Biochemist: The target is a PTS EIIA type-1 domain-containing protein from Erysipelotrichaceae, possibly just one domain of it: MFFKKKVKVEAKKGIVTVAKGSLKPITEVEDQVFASKAMGDGYAVAPTEGTICAPASGTIGSIFPTKHAITMVANDGKEIMVHMGIDTVNLKGEGFTSKVKEGQKVVAGEPIALMDLQAIAPKVPSTDVMVIFLNLDGQSVEVKTGPCELAEEDRINVA

The starting design is a 72-residue minibinder: SQPEEPIEVLKQLFKKFPRFKHLERQYQKVVKKYEKLKKKKVSKKERQRRENKLVRKLARIFVRLMFELSLE

In silico complex, binder last:
Amino acid sequence: MFFKKKVKVEAKKGIVTVAKGSLKPITEVEDQVFASKAMGDGYAVAPTEGTICAPASGTIGSIFPTKHAITMVANDGKEIMVHMGIDTVNLKGEGFTSKVKEGQKVVAGEPIALMDLQAIAPKVPSTDVMVIFLNLDGQSVEVKTGPCELAEEDRINVA
Amino acid sequence: SQPEEPIEVLKQLFKKFPRFKHLERQYQKVVKKYEKLKKKKVSKKERQRRENKLVRKLARIFVRLMFELSLE
Repeated sequence: MFFKKKVKVEAKKGIVTVAKGSLKPITEVEDQVFASKAMGDGYAVAPTEGTICAPASGTIGSIFPTKHAITMVANDGKEIMVHMGIDTVNLKGEGFTSKVKEGQKVVAGEPIALMDLQAIAPKVPSTDVMVIFLNLDGQSVEVKTGPCELAEEDRINVA
Repeated sequence: SQPEEPIEVLKQLFKKFPRFKHLERQYQKVVKKYEKLKKKKVSKKERQRRENKLVRKLARIFVRLMFELSLE
């Protein structure tokens, strides 16, 4: 009776921010493997809230058994890894809830995971959520840094 | 876009986690392709295209290694 109105997830264009928090270039994360762009260019959000959304419309690939990382293929063919936190594989799934299944179609901004930031933060060097583009072909990622909302458009450009 | 960085990252990871022989063999095949590419005479554009392809293969190996580590 009191559950009345579902929240519509409107289609968002392009790449959106995966969390509410502080948006920054991938070069500013506290892990040299990711910060060096060795595995791909990307961006990161230092989250202030634990809801993590799909960075683009597409299809969920793998959800890691420890639930700290999710891969997807965007509708335009970009292969994307969403890696939640640094060294978070060592938490063995504690503090992570998946909101999607492998093979699920998603729209940009659709919730895909929940991080329990209070439980996670004291156990790892960083809770930064990293979005890595694994198959860019000569393109780079430009970021309009600073505070961001969940699923905010027009902050990330891949060109 | 340059294969040297991901090659070195994966080299150190396979040194740290030597038990993933099947992935290390895939990695070594990519390294061999890169060494052969360095000796070829190709255009700058074609060289970059082939190097980008190798970097993508290395990134996929990296993701698979992280996935397998998460199984433990």

Where do they meet?

Structural biologist: The structures and every gain or loss in binding are computed, with no experimental confirmation. The binder's third helix lies across a hydrophobic patch formed by target Val33, Phe34, Met39, Phe64, Met81 and Leu134, with the acidic Glu79 and Asp137 nearby. Its first helix meets target Val33, Ala38 and Met39.

Biochemist: The first step combines E5K in helix 1 with M66F in helix 3. What happens?

Structural biologist: The pair is strongly disfavored by the calculation. Binder Met66 rests against target Phe64 and Met81, whereas Phe66 meets Phe64 and Thr71. The binder shifts, and helix 1 loses its contacts with target Ala38 and Met39. This step alone cannot apportion the blame.

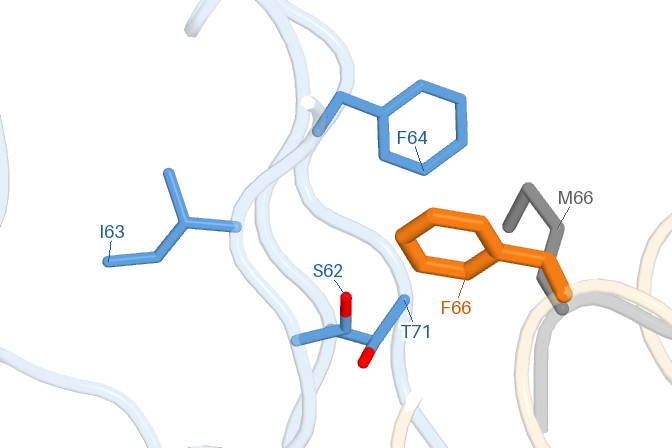
M66F near target Phe64 and Thr71, with the old binder laid onto the new pose; the old side chain is gray, the new one orange and target residues blue. Here and below, any dashes link polar atoms that lie close in one sampled model; a bond that most other predictions lack is treated as absent in the text.

Biochemist: What about V63F in helix 3, with E72D at the C-terminus?

Structural biologist: That is disfavored. Binder position 63 trades target Leu134 for Met81, while either acid at 72 only grazes target Lys92. The ring may fit less well than valine, though the mutations aren't separated.

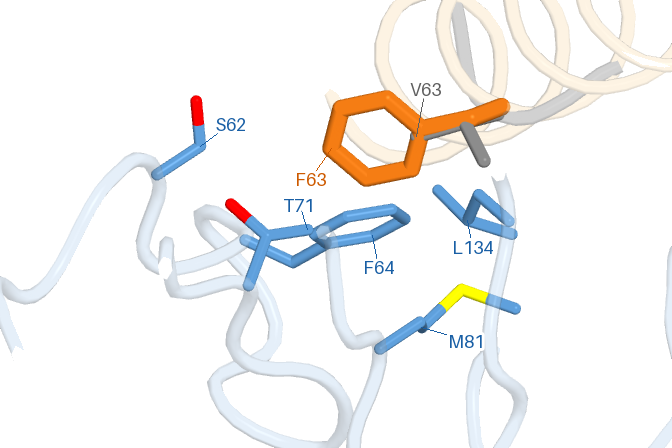
V63F among target Phe64, Met81 and Leu134.

Biochemist: And R47Q with N52R, both in helix 3?

Structural biologist: The calculation has no real preference, so the starting design remains the baseline. Binder position 47 has no lasting partner either way. Arg52 replaces asparagine's hydrogen bond to target Asp137 with a salt bridge and also touches Gly138. The cost of desolvating those charges may offset their attraction.

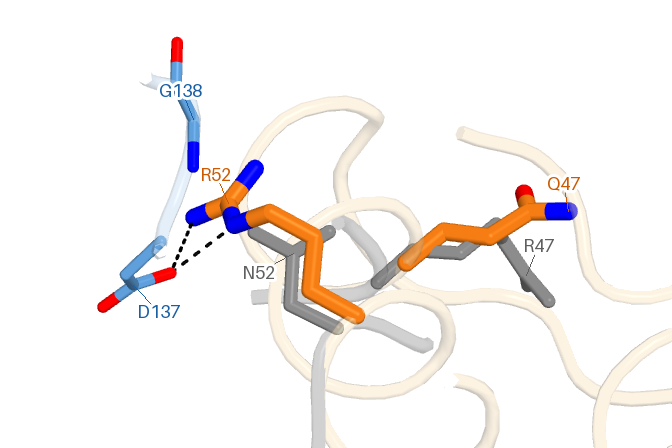
N52R and R47Q, with target Asp137 and Gly138.

Biochemist: How does M66F do alone?

Structural biologist: It is heavily disfavored. The binder can no longer be placed reliably, so there are no new contacts to interpret. Flexible methionine may fit against target Phe64 and Met81 in a way this rigid ring cannot. This mutation could account for the first step's result by itself.

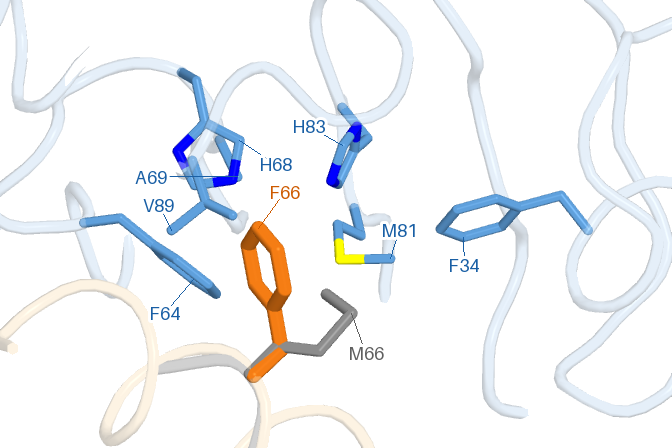
M66F laid onto the earlier pose, near target Phe34, Phe64 and Met81.

Biochemist: What does L69K do, further along helix 3?

Structural biologist: The calculation strongly disfavors it and finds no dependable binding arrangement. Binder Leu69 has no steady partner on the target, so contacts don't explain the loss.

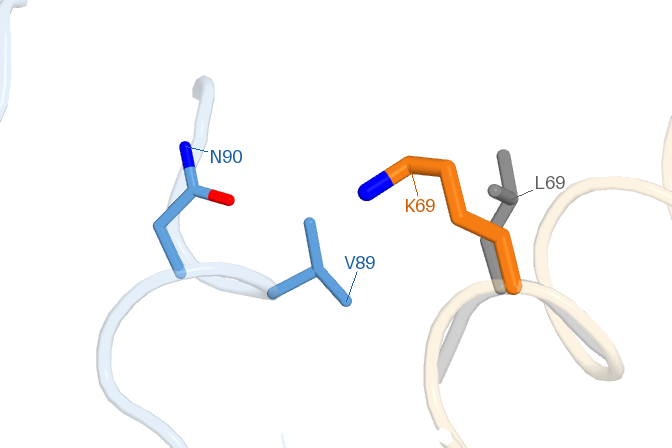
L69K laid onto the earlier pose, with target Val89 and Asn90.

Biochemist: Suppose E5K is paired with F62M in helix 3?

Structural biologist: That pair is favored and becomes the baseline. Binder position 5 moves from target Ala38 to Ser36. Where Phe62 touches target Val33, Phe34 and Met39, Met62 lies against Ala38 and Met39. Binder Pro6 and Val9 release target Met39, while Met66 picks it up and Val9 gains Ala38. The packing around this target loop seems to rearrange, but neither mutation can take sole credit.

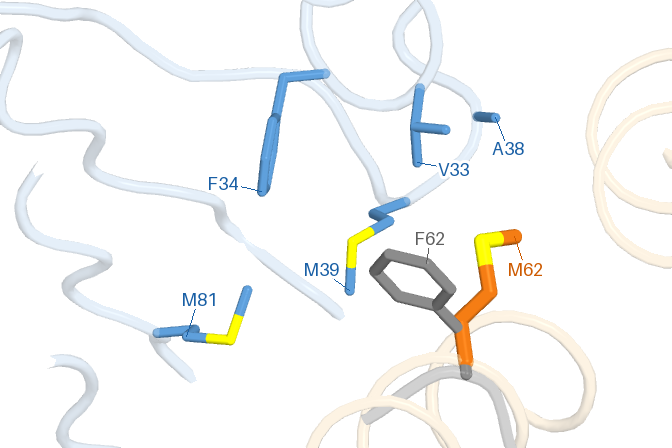
F62M beside target Val33, Phe34, Ala38 and Met39.

Biochemist: What if M62F restores the ring, alongside F17D in a binder loop?

Structural biologist: This is disfavored by a wide margin. Met62's fit against target Ala38 and Met39 gives way to an uncertain placement. Binder Phe17 makes no stable target contact, but replacing it with a charge might disturb the binder's fold, so the reversal isn't cleanly tested.

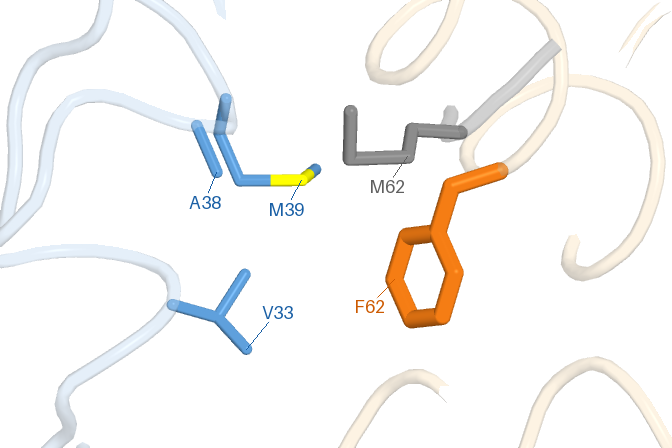
M62F with target Val33, Ala38 and Met39.

Biochemist: How about L71N, at the end of helix 3?

Structural biologist: The calculation favors it, and it is carried forward. Both leucine and asparagine lean on target Pro65, so the contacts offer no clear reason. Perhaps a smaller, polar side chain suits a partly exposed helix end.

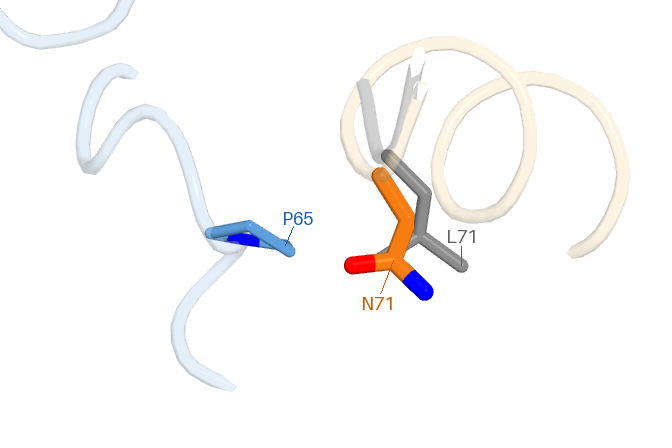
L71N next to target Pro65.

Biochemist: And E72Q, next door?

Structural biologist: It is sharply disfavored, leaving no trustworthy pose. Binder Glu72 only brushes target Lys92. Losing the negative charge could weaken an attraction to that lysine, but so faint a contact hardly explains so large an effect.

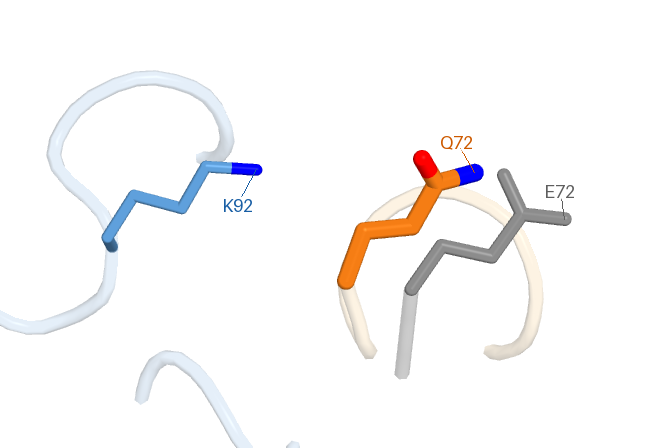
E72Q laid onto the earlier pose, with target Lys92.

Biochemist: Back in helix 1, what comes of K5M?

Structural biologist: The calculation disfavors that strongly too. Binder Lys5 sits against target Ser36, whereas with methionine the whole placement is uncertain. Both glutamate and lysine are accommodated here, which suggests a preference for a polar side chain.

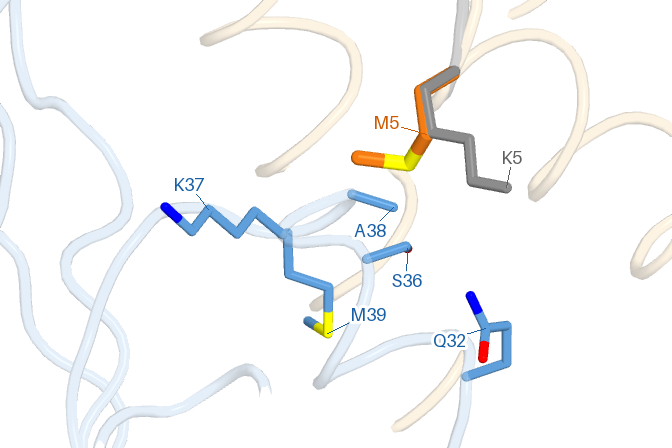
K5M laid onto the earlier pose, near target Ser36, Lys37 and Ala38.

Biochemist: What about R56M and F67I together in helix 3?

Structural biologist: They are heavily disfavored. Binder Arg56 touches target Asn135 and forms a salt bridge with Asp137, while Met56 meets Ala38 instead. Binder Phe67 covers target Ser62, Phe64 and Pro65, while Ile67 merely skims Glu79 and Leu134. Binder Met62 also loses target Ala38, and Met66 loses Phe34. Removing the charge pair, the broad aromatic surface or both could be responsible.

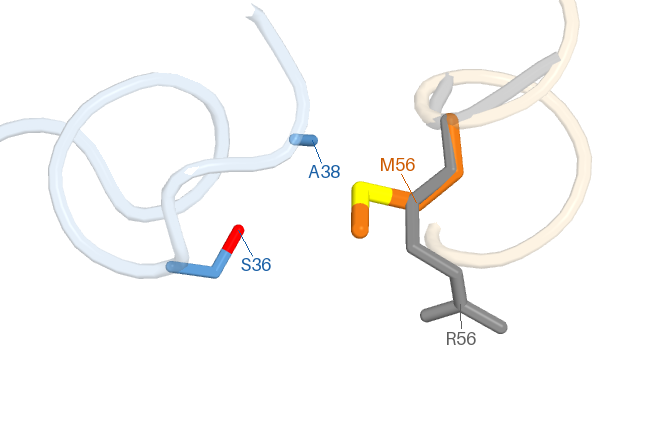
R56M with target Ser36 and Ala38, the old binder laid onto the new pose.

Biochemist: How does M66W fare?

Structural biologist: Tryptophan is strongly disfavored by the calculation. In this baseline, binder Met66 nestles against target Phe34 and Met39, and Trp66 exchanges those for Phe64. Its bulky ring probably cannot follow the surface as methionine does.

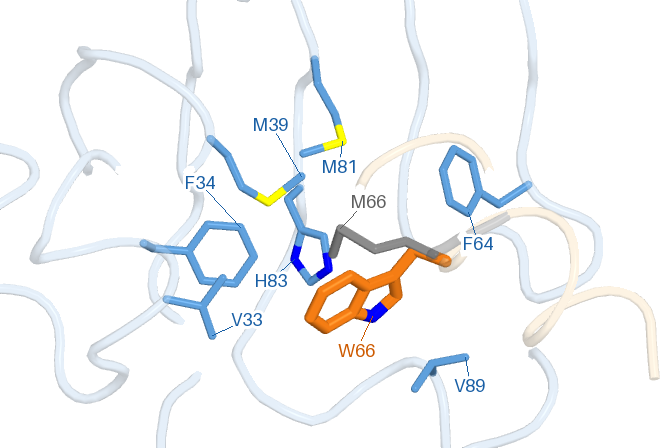
M66W among target Phe34, Met39 and Phe64.

Biochemist: And P6Y, early in helix 1?

Structural biologist: That is also disfavored by a large margin, with no reliable docked arrangement. Binder Pro6 scarcely reaches target Ala38, so the contact says little. Tyrosine might crowd that target loop, or proline might help shape the start of the helix.

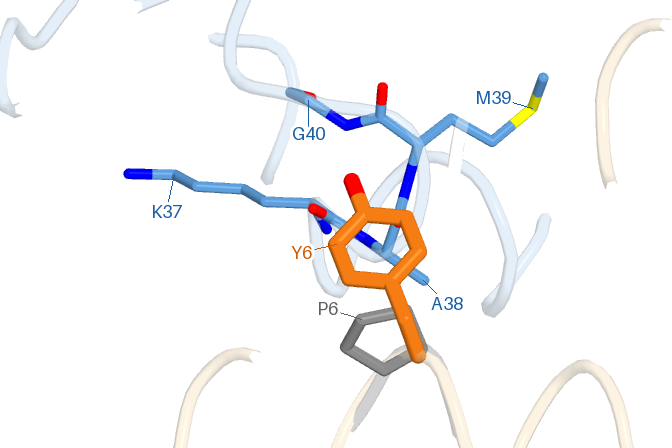
P6Y laid onto the earlier pose, beside target Lys37, Ala38 and Met39.

Biochemist: What happens with S70E, late in helix 3?

Structural biologist: The calculation heavily disfavors it. Binder Ser70 tucks against target Phe64 and Thr66, and the glutamate variant has no convincing pose. A longer, charged side chain may lack both room and access to water beside that aromatic ring.

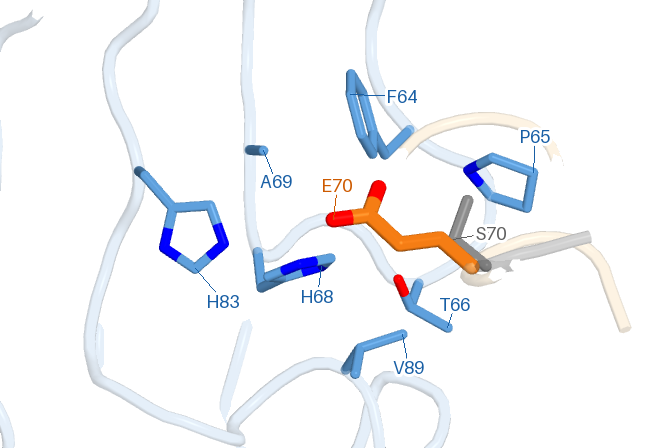
S70E laid onto the earlier pose, near target Phe64, Thr66 and His68.

Biochemist: What does V63W give?

Structural biologist: It comes out strongly disfavored. Binder Val63 touches target Leu134, and Trp63 keeps that while adding Met39, Thr71 and Met81. Extra contacts need not improve predicted binding. Together with the step containing V63F, this suggests that large rings fit poorly here.

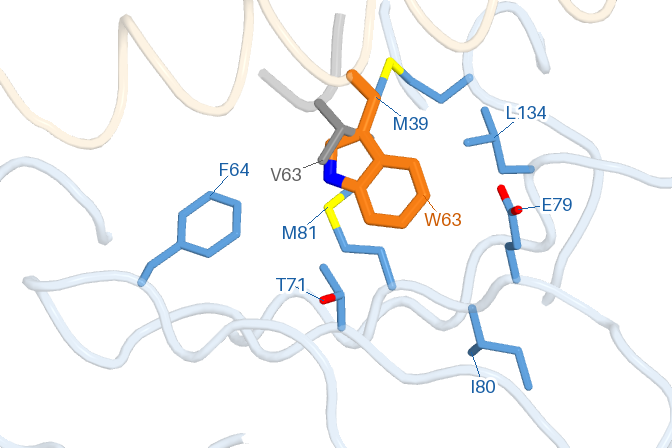
V63W among target Met39, Thr71, Met81 and Leu134.

Biochemist: And A59R, one helical turn earlier?

Structural biologist: It is favored by the calculation and joins the baseline. Binder Ala59 hardly reaches target Met39 and Leu134. Arg59 lies along Met39, Gly40 and Leu134 and hydrogen-bonds to the target backbone at Lys37, Ala38 and Met39. Arginine offers a long hydrocarbon stem for packing and a tip that donates to carbonyl oxygens. That apparently outweighs the loss of binder Asn52's hydrogen bond to target Asp137.

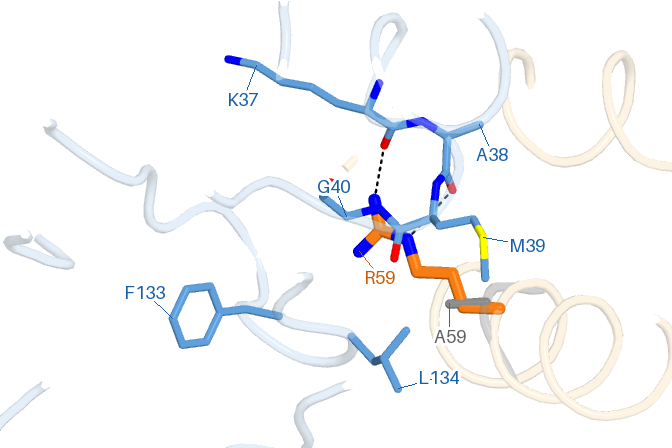
A59R with target Lys37, Ala38, Met39, Gly40 and Leu134.

Biochemist: How does V63I compare with that baseline?

Structural biologist: It is neither favored nor disfavored, so valine stays. Ile63 keeps target Leu134 and adds Met39, while binder Phe67 loses target Ser62. A slightly larger branched side chain seems tolerable, without evident benefit.

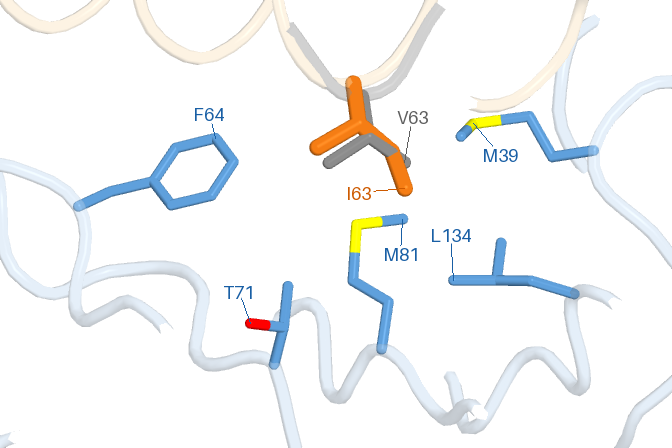
V63I near target Met39 and Leu134.

Biochemist: What about M66Y with N71Y?

Structural biologist: The calculation rates them about level with the baseline, and neither is kept. Binder Met66 now touches target Phe34, Met39, Phe64 and Met81, of which Tyr66 retains only Phe34. Tyr71 stays on target Pro65, binder Ser70 gains that proline, and Phe67 loses target Ser62. The contacts don't explain why this ring at 66 is tolerated. Its hydroxyl, the accompanying Tyr71 or the presence of Arg59 might compensate.

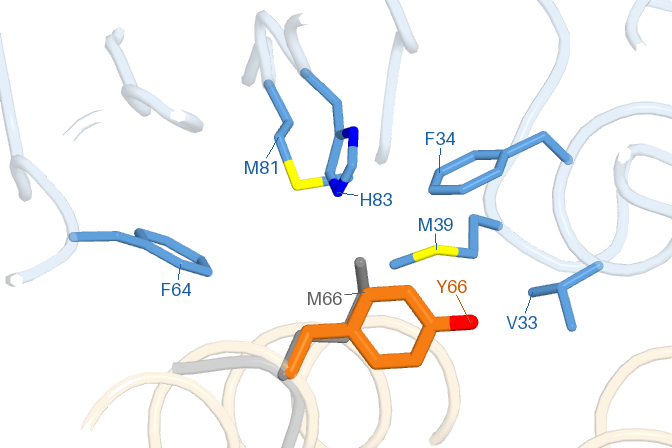
M66Y among target Phe34, Met39, Phe64 and Met81.

Biochemist: And N52M with R60K, both in helix 3?

Structural biologist: The result is essentially neutral, and the baseline stands. Met52 touches target Asp137 as Asn52 does. Lys60 fails to keep Arg60's salt bridge to target Glu79, and binder Phe67 again loses target Ser62. That salt bridge may be dispensable, unless Met52 masks its loss.

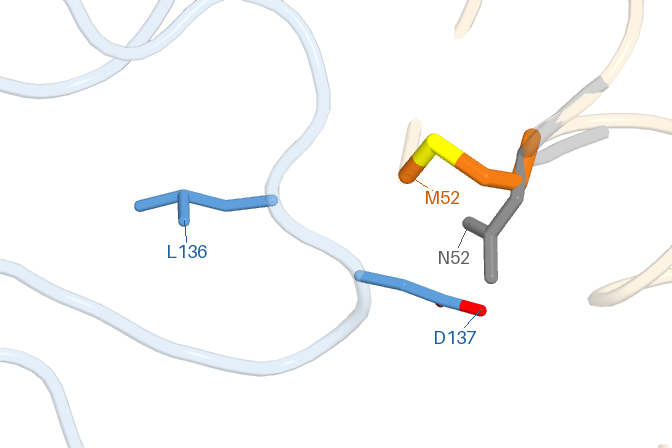
N52M beside target Leu136 and Asp137.

Biochemist: Which design comes out best overall?

Structural biologist: The one carrying E5K, A59R, F62M and L71N. It is strongly favored over the start, and its interface is predicted with confidence: SQPEKPIEVLKQLFKKFPRFKHLERQYQKVVKKYEKLKKKKVSKKERQRRENKLVRKLRRIMVRLMFELSNE

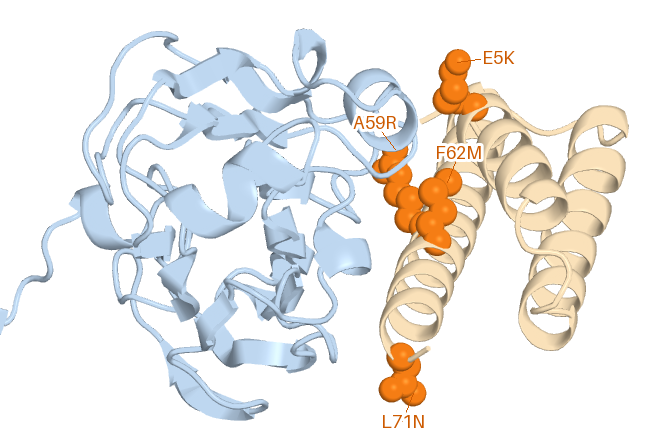
The whole final complex, with the target pale blue, the binder pale orange and side chains that differ from the start as orange spheres.

Biochemist: So what does this target want from a binder?

Structural biologist: The predictions favor a helix with well-fitted hydrophobic side chains at its center. On the binder, that means flexible Met66 against target Phe34, Met39, Phe64 and Met81, and valine or isoleucine at 63 against Leu134. Binder Met62 on target Ala38 and Met39, and Phe67 over Ser62, Phe64 and Pro65, complete the patch, though their support comes from paired mutations.

Around that center, they favor polar residues, most clearly binder Arg59 reaching the backbone of the target loop from Lys37 to Met39. Binder Arg56 and Arg60 pair with target Asp137 and Glu79, although Arg60 appears replaceable. The favored binder also has Lys5 by target Ser36, a small Ser70 by Phe64 and Thr66, and Asn71 by Pro65.

They argue against large rings at binder positions 6 and 63, phenylalanine or tryptophan at 66, methionine at 5 and glutamate at 70. They also favor keeping Leu69 and the acidic Glu72, since residues with little or no target contact can still matter greatly to predicted binding.